Biochemist: The target is a dockerin domain-containing protein from a Marinimicrobia bacterium, possibly just one domain of it: MIKKILLCTYFSLVLAQVDTTITVDASDYNEWIYFSLRDAEVVYIEDPYSSYDWDIAFQRKHIKTNSGLSGMGMGAASVDSSMTWIDEWNNINSNLFNHEWIEDSVLNDFYDLTTHTFGPGIKNSALNSWGWFDDEYQLNVNHYVLHVLTSDGQNIVKFWPFSYYNNNGQGGFITFRYSSDFSINSCEYDIGDVSMDGNVNVTDVVSIINYILNNVDYNDCQLQIADYSQDGIINITDIIGIINIIIN

The starting design is a minibinder of 68 residues: MTIKERIESALEKGAKAVYAELWSRVKGGASTEELFEFYASLSSLADEGNERAKRLFLRVVDKAEEMH

Predicted complex (target, then binder):
């Protein structure tokens, strides 16, 4: 009886999916538009490299994730060009899907409006495949199965950009659909693993002490896994619990 | 006629004429520098207030980024 109740509760949490459709104005060639998938909104980021507050960013057709050369985040993207979201949006379980994760890197195809030359920029090569420009200079969407891993490394998000134009036919207005399960059970690191390295050890205890002393900042997943007691407060009680994990 | 003058004339005819000017250069084996002059000329017309140039410049550059 107890096992059946726990299983039903667990299934309810796992099956919760939320679809969101958003248009972002990424038409400025000089600016990246940063977006939080969890908050479903454009965010202002003063220092994108050192912020966990964004998951994906847009500049014209270019898309980047909070990963690699774009940021200190744990993000990534993947593409499966053998399949489309037209056929698979409701069929794929993204947590069971085999992802070839790609981090952001340098490409040399960024146009400089001042010099009128092409030079280096940072973007995600998996997401770059979302569309192509035909001989009439119109973007055609490939509809490939794309996924984005959020900046905290915890959520795998179905990602479907499907429009590039506003109502006046101006490019750089990205409309995309995305779906994820933003729940407390989506943090894939063990309790106490605030270094996010797959191990719980003394390094993690030192890190939590530094957090309590206000010497470091934590993202939402780190806050969740540092809170051993699950009371919303990170204090000495949590440290004692995590030490017991390490020694036992 | 200069590249800028040819583009300006093509703008009066419409987008397809501008694309034809670009494609004729690409098919003719234009160097990277020659293509950059085309983009710069179109950008200059947009900066001077030509509304068709403003719209077409961004479309041209969007595809050109994909070709590099």
């Amino acid at each position: 009886m107890i096992k059946k109740i726990l299983l039903c509760t667990y299934f309810s949490l796992v099956l919760a999916q939320v679809d969101t459709t958003i248009t972002v104005d990424a038409s400025d060639y000089n600016e990246w538009i940063y977006f939080s998938l969890r908050d479903a909104e454009v965010v202002y980021i003063e220092d994108p490299y050192s912020s966990y507050d964004w998951d994906i960013a847009f500049q014209r057709k270019h898309i980047k994730t909070n990963s690699g050369l774009s940021g200190m985040g744990m993000g990534a993207a993947s593409v499966d060009s053998s399949m489309t979201w037209i056929d698979e949006w409701n069929n794929i379980n993204s947590n069971l899907f085999n992802h070839e994760w790609i981090e952001d890197s340098v490409l040399n195809d960024f146009y400089d409006l001042t010099t009128h030359t092409f030079g280096p920029g940072i973007k995600n090569s998996a997401l770059n495949s979302w569309g192509w420009f035909d001989d009439e200079y119109q973007l055609n969407v490939n509809h490939y199965v794309l996924h984005v891993l959020t900046s905290d490394g915890q959520n795998i998000v179905k990602f479907w950009p499907f429009s590039y134009y506003n109502n006046n036919g101006q490019g750089g207005f990205i409309t995309f659909r995305y779906s994820s399960d933003f729940s407390i059970n989506s943090c894939e690191y063990d309790i106490g693993d605030v270094s996010m390295d797959g191990n719980v050890n003394v390094t993690d205890v030192v890190s939590i002490i530094n957090y309590i002393l206000n010497n470091v900042d934590y993202n939402d997943c780190q806050l969740q896994i540092a809170d051993y007691s699950q009371d919303g407060i990170i204090n000495i009680t949590d440290i004692i619990g995590i030490i017991n994990i390490i020694i036992n | 006629m200069t590249i800028k003058e040819r583009i300006e004339s093509a703008l009066e005819k419409g987008a397809k004429a501008v694309y034809a000017e670009l494609w004729s250069r690409v098919k003719g084996g234009a160097s990277t520098e020659e293509l950059f002059e085309f983009y710069a000329s179109l950008s200059s017309l947009a900066d001077e207030g030509n509304e068709r140039a403003k719209r077409l410049f961004l479309r041209v550059v969007d595809k050109a980024e994909e070709m590099h």

Where do they meet?

Structural biologist: The site is a patch of strands and loops rich in aromatic residues, including the target's Tyr29, Tyr111, Phe118, Phe133 and Tyr137. It also holds the basic Arg60 and Lys61 and the acidic Asp134, Asp135 and Glu136. The binder's fourth helix makes most of the contacts, with help from the second and third. All the structures and outcomes here are computed predictions, with no affinity measurements behind them.

Biochemist: What does Trp23→Glu do in the binder's second helix?

Structural biologist: The design ranks far better. Trp23 lies against the target's Asp135, whereas Glu23 forms a hydrogen bond with its Tyr137. Elsewhere, binder Arg59 gains a hydrogen bond to target Gln138, and binder Lys63 loses one to the backbone of target Phe133. A polar side chain probably suits this spot better than a bulky ring beside an acid. This becomes the parent sequence, on which further substitutions are made.

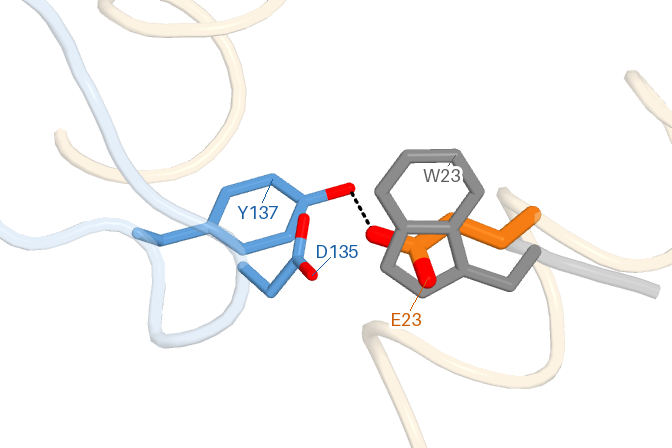
Trp23→Glu is shown with the old side chain in gray, the new one in orange, and target Asp135 and Tyr137 in blue. Only one of the repeated predictions is pictured each time, with dashes for its possible hydrogen bonds; a bond that most other predictions lack is treated as absent in the text.

Biochemist: What about Phe36→Met, Arg59→Glu and Glu65→Ala together?

Structural biologist: The predicted effect is strongly negative, and the binder cannot be placed reliably. In the parent sequence, Phe36 rests on the target's His116, Thr117 and Phe118, and Arg59 bonds to its Gln138. Glu65 hydrogen-bonds to target His62 and the Tyr111 backbone, which an alanine side chain cannot do. With all three changed, no single substitution can be blamed.

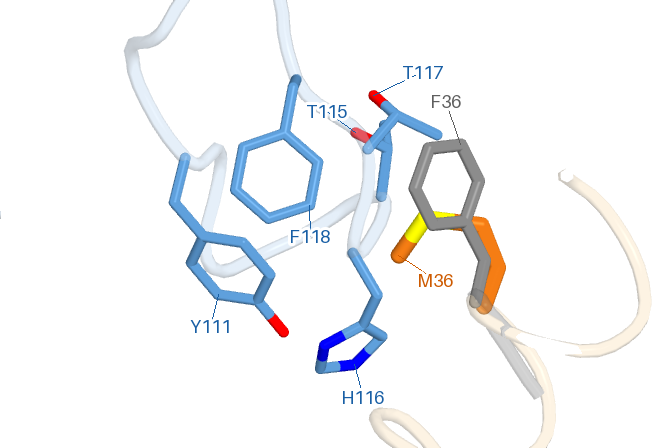
Phe36→Met is laid onto the parent's pose, near target His116, Thr117 and Phe118.

Biochemist: And Ala64→Phe, in the fourth helix?

Structural biologist: It ranks far worse. Alanine sits snugly against target Phe118, while the larger ring only grazes Phe118 and Tyr137. Binder Glu23 and Arg59 lose their hydrogen bonds, and binder Glu66 loses its salt bridge to target Lys61. I infer that the extra bulk disturbs the seating of the helix.

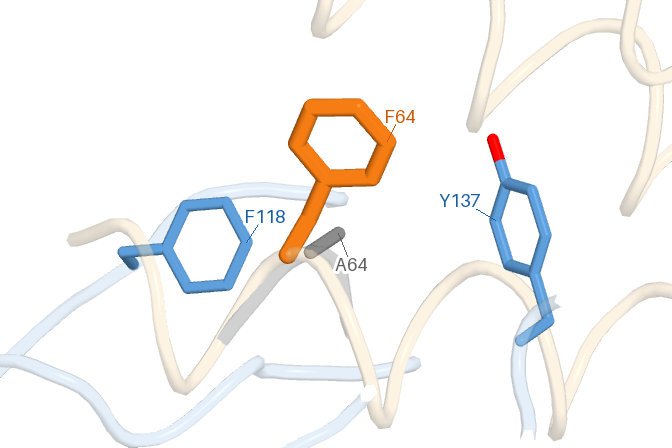
Ala64→Phe appears with target Phe118 and Tyr137.

Biochemist: How does Ala40→Arg fare in the third helix?

Structural biologist: The ranking is essentially unchanged. Either side chain contacts target His116. Binder Arg59 picks up target Tyr165, while binder Phe36 and Ala64 lose touch with target His116 and Phe118, respectively. There seems to be room for arginine but no benefit, so the parent sequence keeps alanine.

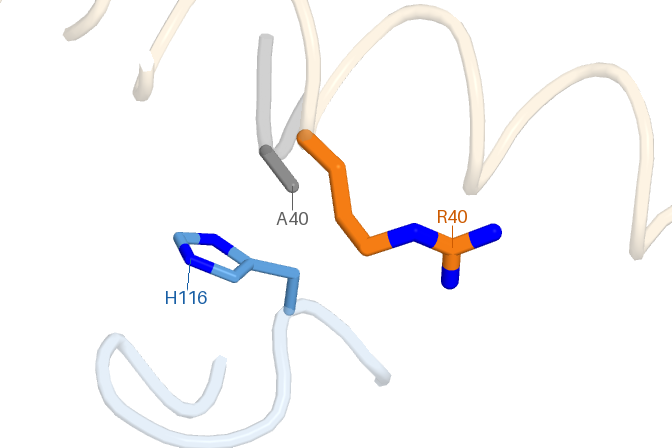
Ala40→Arg is drawn beside target His116.

Biochemist: What happens with Asp62→Glu, in the fourth helix?

Structural biologist: The modelled interaction gets much weaker, and no dependable arrangement of the complex emerges. Asp62 hydrogen-bonds to the target's Tyr29 and Tyr164, forms a salt bridge with its Arg60 and lies against its Phe133. Glutamate keeps the charge but adds a methylene group, which suggests that this network needs the carboxylate at a precise distance from the helix.

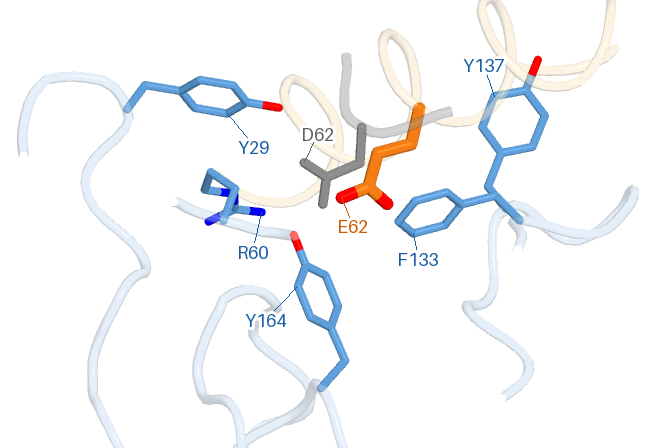
Asp62→Glu is overlaid on the parent's pose, among target Tyr29, Arg60, Phe133 and Tyr164.

Biochemist: Suppose a design combines Phe36→Thr, Arg59→Gln and Asp62→Leu.

Structural biologist: That ranks far worse, with the binder's position uncertain. Leucine cannot supply the polar bonds of Asp62, threonine offers less surface to the target's His116 to Phe118 strand, and glutamine shortens the side chain that reaches target Gln138. Losing the aspartate may be enough, though this design does not isolate it.

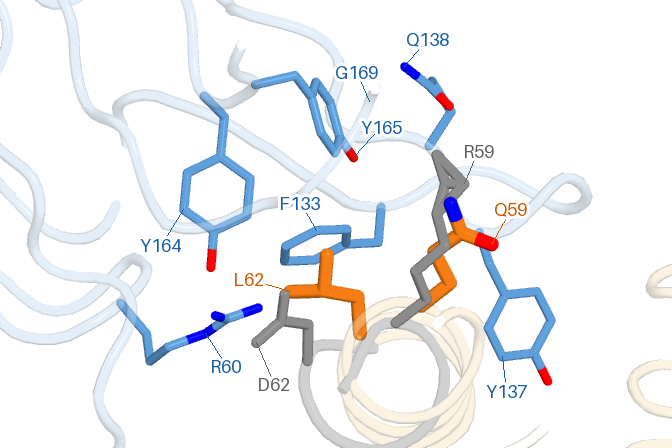
Asp62→Leu and Arg59→Gln are laid onto the parent's pose, with target Arg60, Phe133, Gln138 and Tyr164.

Biochemist: What does Lys63→Phe do, one residue along?

Structural biologist: Its predicted effect is negative. Lys63 lies along the target's Phe133 and Tyr137, hydrogen-bonds to its Asp134 backbone and pairs with its Asp135. Phenylalanine keeps the aromatic contacts and touches Asp134, but makes neither polar bond, which probably accounts for the decline. The hydrogen bond from binder Glu23 also goes, as does the packing of binder Ala64.

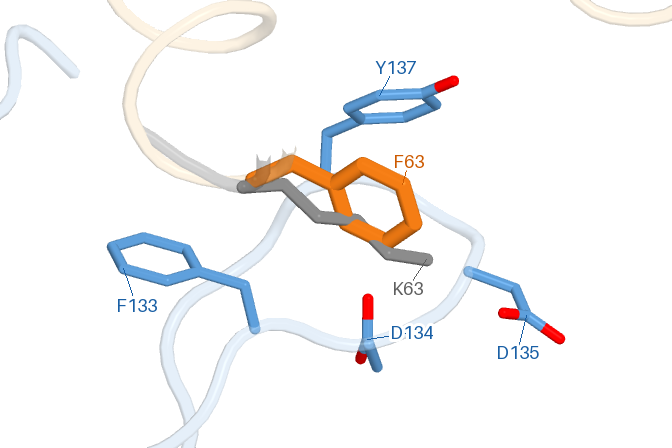
Lys63→Phe is shown among target Phe133, Asp134, Asp135 and Tyr137.

Biochemist: And Glu66→Met, near the end of that helix?

Structural biologist: The design ranks worse. Glu66 forms a salt bridge with the target's Lys61, rests on its Trp132 and Phe133, and hydrogen-bonds to the Phe133 backbone. Methionine merely touches Lys61 and Phe133, and binder Lys63 loses its salt bridge too. New contacts elsewhere, including binder Val60 against target Tyr137, apparently do not make up for the lost polar bonds.

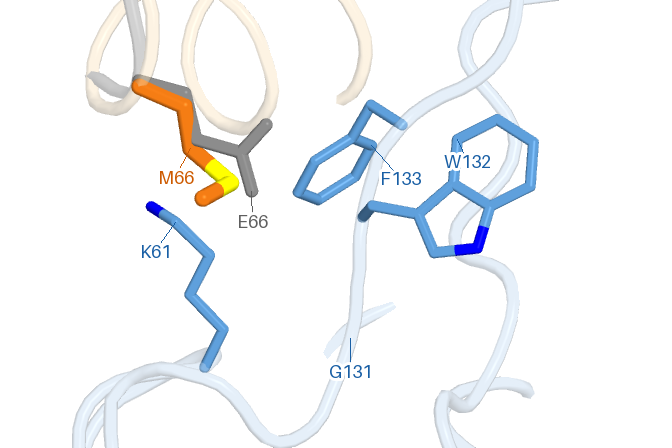
Glu66→Met appears with target Lys61, Trp132 and Phe133.

Biochemist: How about Phe57→Trp, earlier in the same helix?

Structural biologist: The modelled interaction gets far weaker. Both rings contact target Tyr111 and Leu113, and no other contact changes, so the contacts do not explain the result. The larger ring may fit less comfortably, but that is a guess.

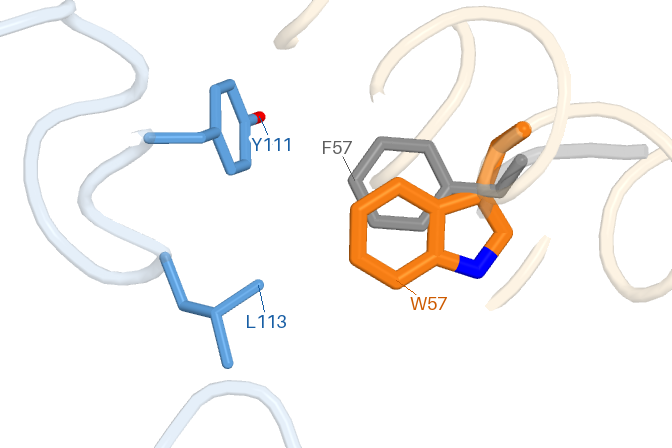
Phe57→Trp is drawn beside target Tyr111 and Leu113.

Biochemist: What comes of His68→Met, at the binder's C terminus?

Structural biologist: It ranks worse. Either residue leans on target Phe118, but binder Leu58 loses contact with target Arg60, and binder Glu66 loses its salt bridge to target Lys61. The cost may therefore be indirect.

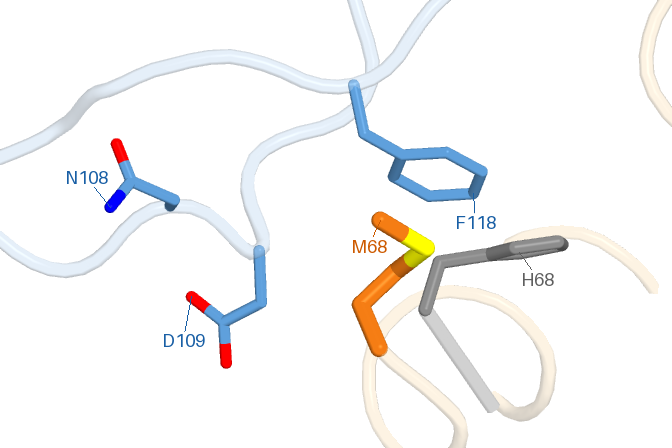
His68→Met is shown with target Asn108, Asp109 and Phe118.

Biochemist: What if the binder carries Asp62→His?

Structural biologist: The predicted effect is large and negative, leaving no trustworthy model of the complex. Histidine is bulkier and lacks the negative charge that pairs with target Arg60. Taken with the glutamate result, this suggests that both size and charge matter here.

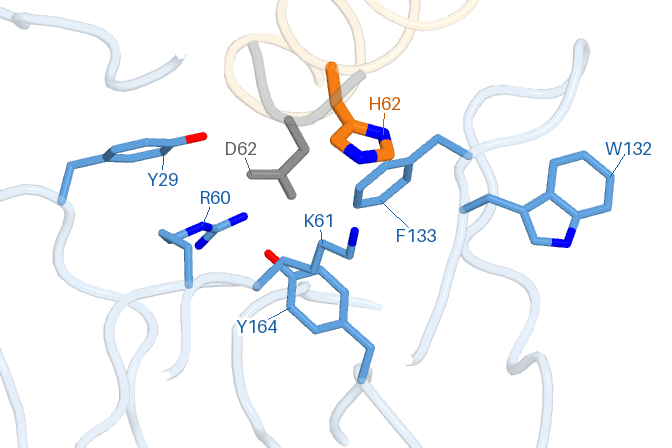
Asp62→His is overlaid on the parent's pose, near target Tyr29, Arg60, Lys61 and Tyr164.

Biochemist: And Lys63→Ile?

Structural biologist: That design ranks far worse, and its docking is too uncertain to read new contacts from. Isoleucine is short, branched and uncharged. It presumably loses lysine's bonds to target Asp134 and Asp135, and may also cover target Phe133 and Tyr137 less well than phenylalanine does.

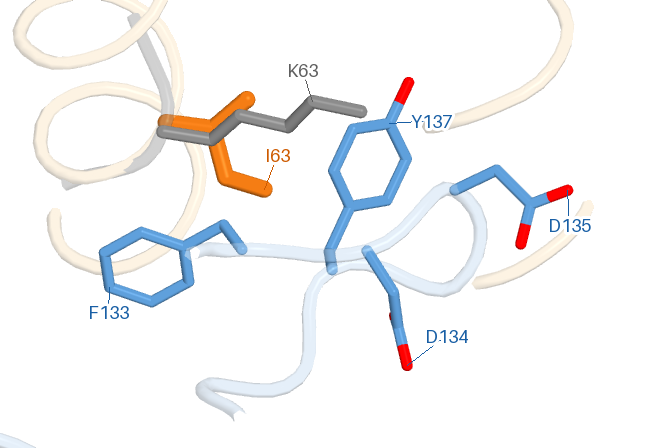
Lys63→Ile is laid onto the parent's pose, with target Phe133, Asp134, Asp135 and Tyr137.

Biochemist: What does Phe36→Lys do in the third helix?

Structural biologist: The modelled interaction gets stronger. Lysine keeps the contacts with target His116 and Thr117 and gives up Phe118, while binder Lys63 regains its hydrogen bond to the target's Phe133 backbone. The ring seems dispensable, although the local contacts do not explain the gain. The parent sequence now carries Lys36 along with Glu23.

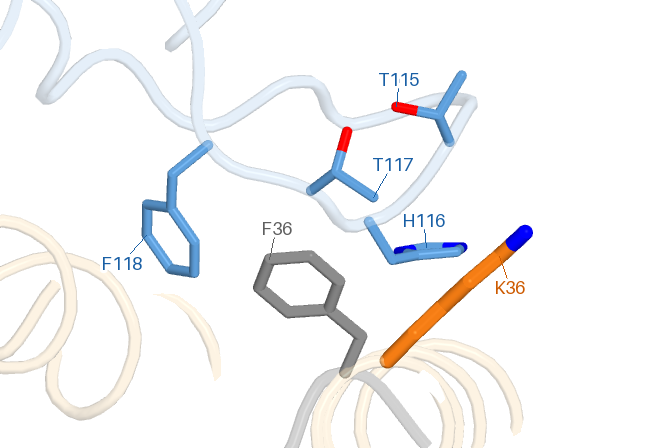
Phe36→Lys appears beside target Thr115, His116, Thr117 and Phe118.

Biochemist: How do Tyr39→Phe, Leu58→Asp and His68→Met fare together?

Structural biologist: The design ranks better. Phe39, in the third helix, keeps tyrosine's contacts with target Tyr111 and Phe118. In the fourth, Leu58 only rests against target Tyr29 and Arg60, whereas Asp58 adds a hydrogen bond to the tyrosine and a salt bridge to the arginine. Met68 reaches target Asp109 as well as Phe118. Some contacts go, including hydrogen bonds from binder Arg59 to target Gln138 and from binder Lys63 to target Asp134.

Asp58 is a plausible source of the gain, especially as His68→Met alone ranks worse on the earlier parent sequence, but no design isolates it. All three substitutions are carried forward.

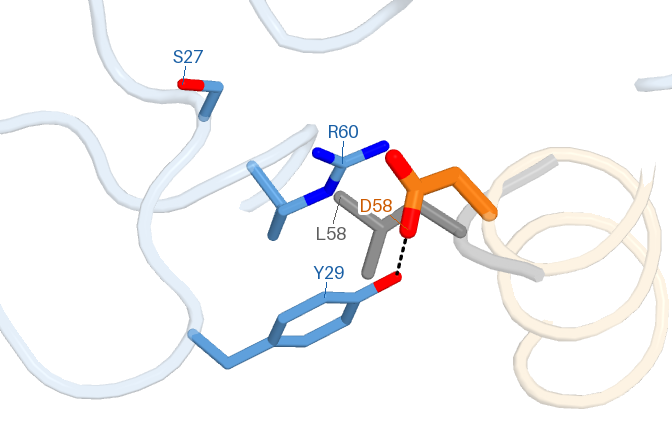
Leu58→Asp is shown with target Ser27, Tyr29 and Arg60.

Biochemist: What about Lys63→Arg?

Structural biologist: The predicted effect is roughly neutral. Arginine still lies along target Phe133 and Tyr137, though without the hydrogen bond to the Phe133 backbone. Binder Lys16 and Arg59 gain hydrogen bonds to the target's Asp135 backbone and Gln138, respectively, while binder Glu66 loses touch with target Trp132. Either long, positive side chain seems to serve, and the parent sequence keeps lysine.

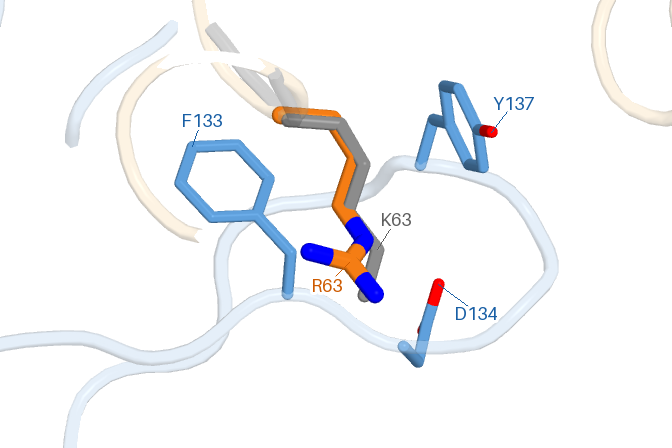
Lys63→Arg is drawn among target Phe133, Asp134 and Tyr137.

Biochemist: Which design ranks best overall?

Structural biologist: The one with Trp23→Glu, Phe36→Lys, Tyr39→Phe, Leu58→Asp and His68→Met. It ranks far better than the start, and its interface is predicted with confidence. Its sequence is: MTIKERIESALEKGAKAVYAELESRVKGGASTEELKEFFASLSSLADEGNERAKRLFDRVVDKAEEMM

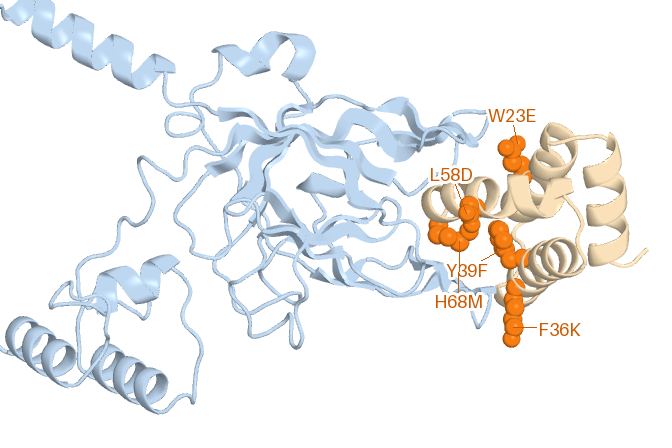
The whole final complex has the target in pale blue and the binder in pale orange, with side chains that differ from the start as orange spheres.

Biochemist: So what does this target want from a binder?

Structural biologist: The predictions favor a fourth helix that presents acids to the target's basic residues: binder Asp58 and Asp62 toward Arg60, and binder Glu65 and Glu66 toward Lys61. The evidence is most direct for Asp62 and Glu66, since the other two change only in combinations. They also favor lysine or arginine at binder position 63, lying along target Phe133 and Tyr137 near the acidic stretch.

Around these, the best model sets binder Phe39, Phe57 and Val61 against target Tyr111, and a small Ala64 against target Phe118. On the supporting helices, the predictions prefer glutamate to tryptophan at position 23 and lysine to phenylalanine at 36, while 40 accepts alanine or arginine. They argue against larger rings at 57 and 64, hydrophobic replacements at 63 and 66, and replacing Asp62, even with glutamate.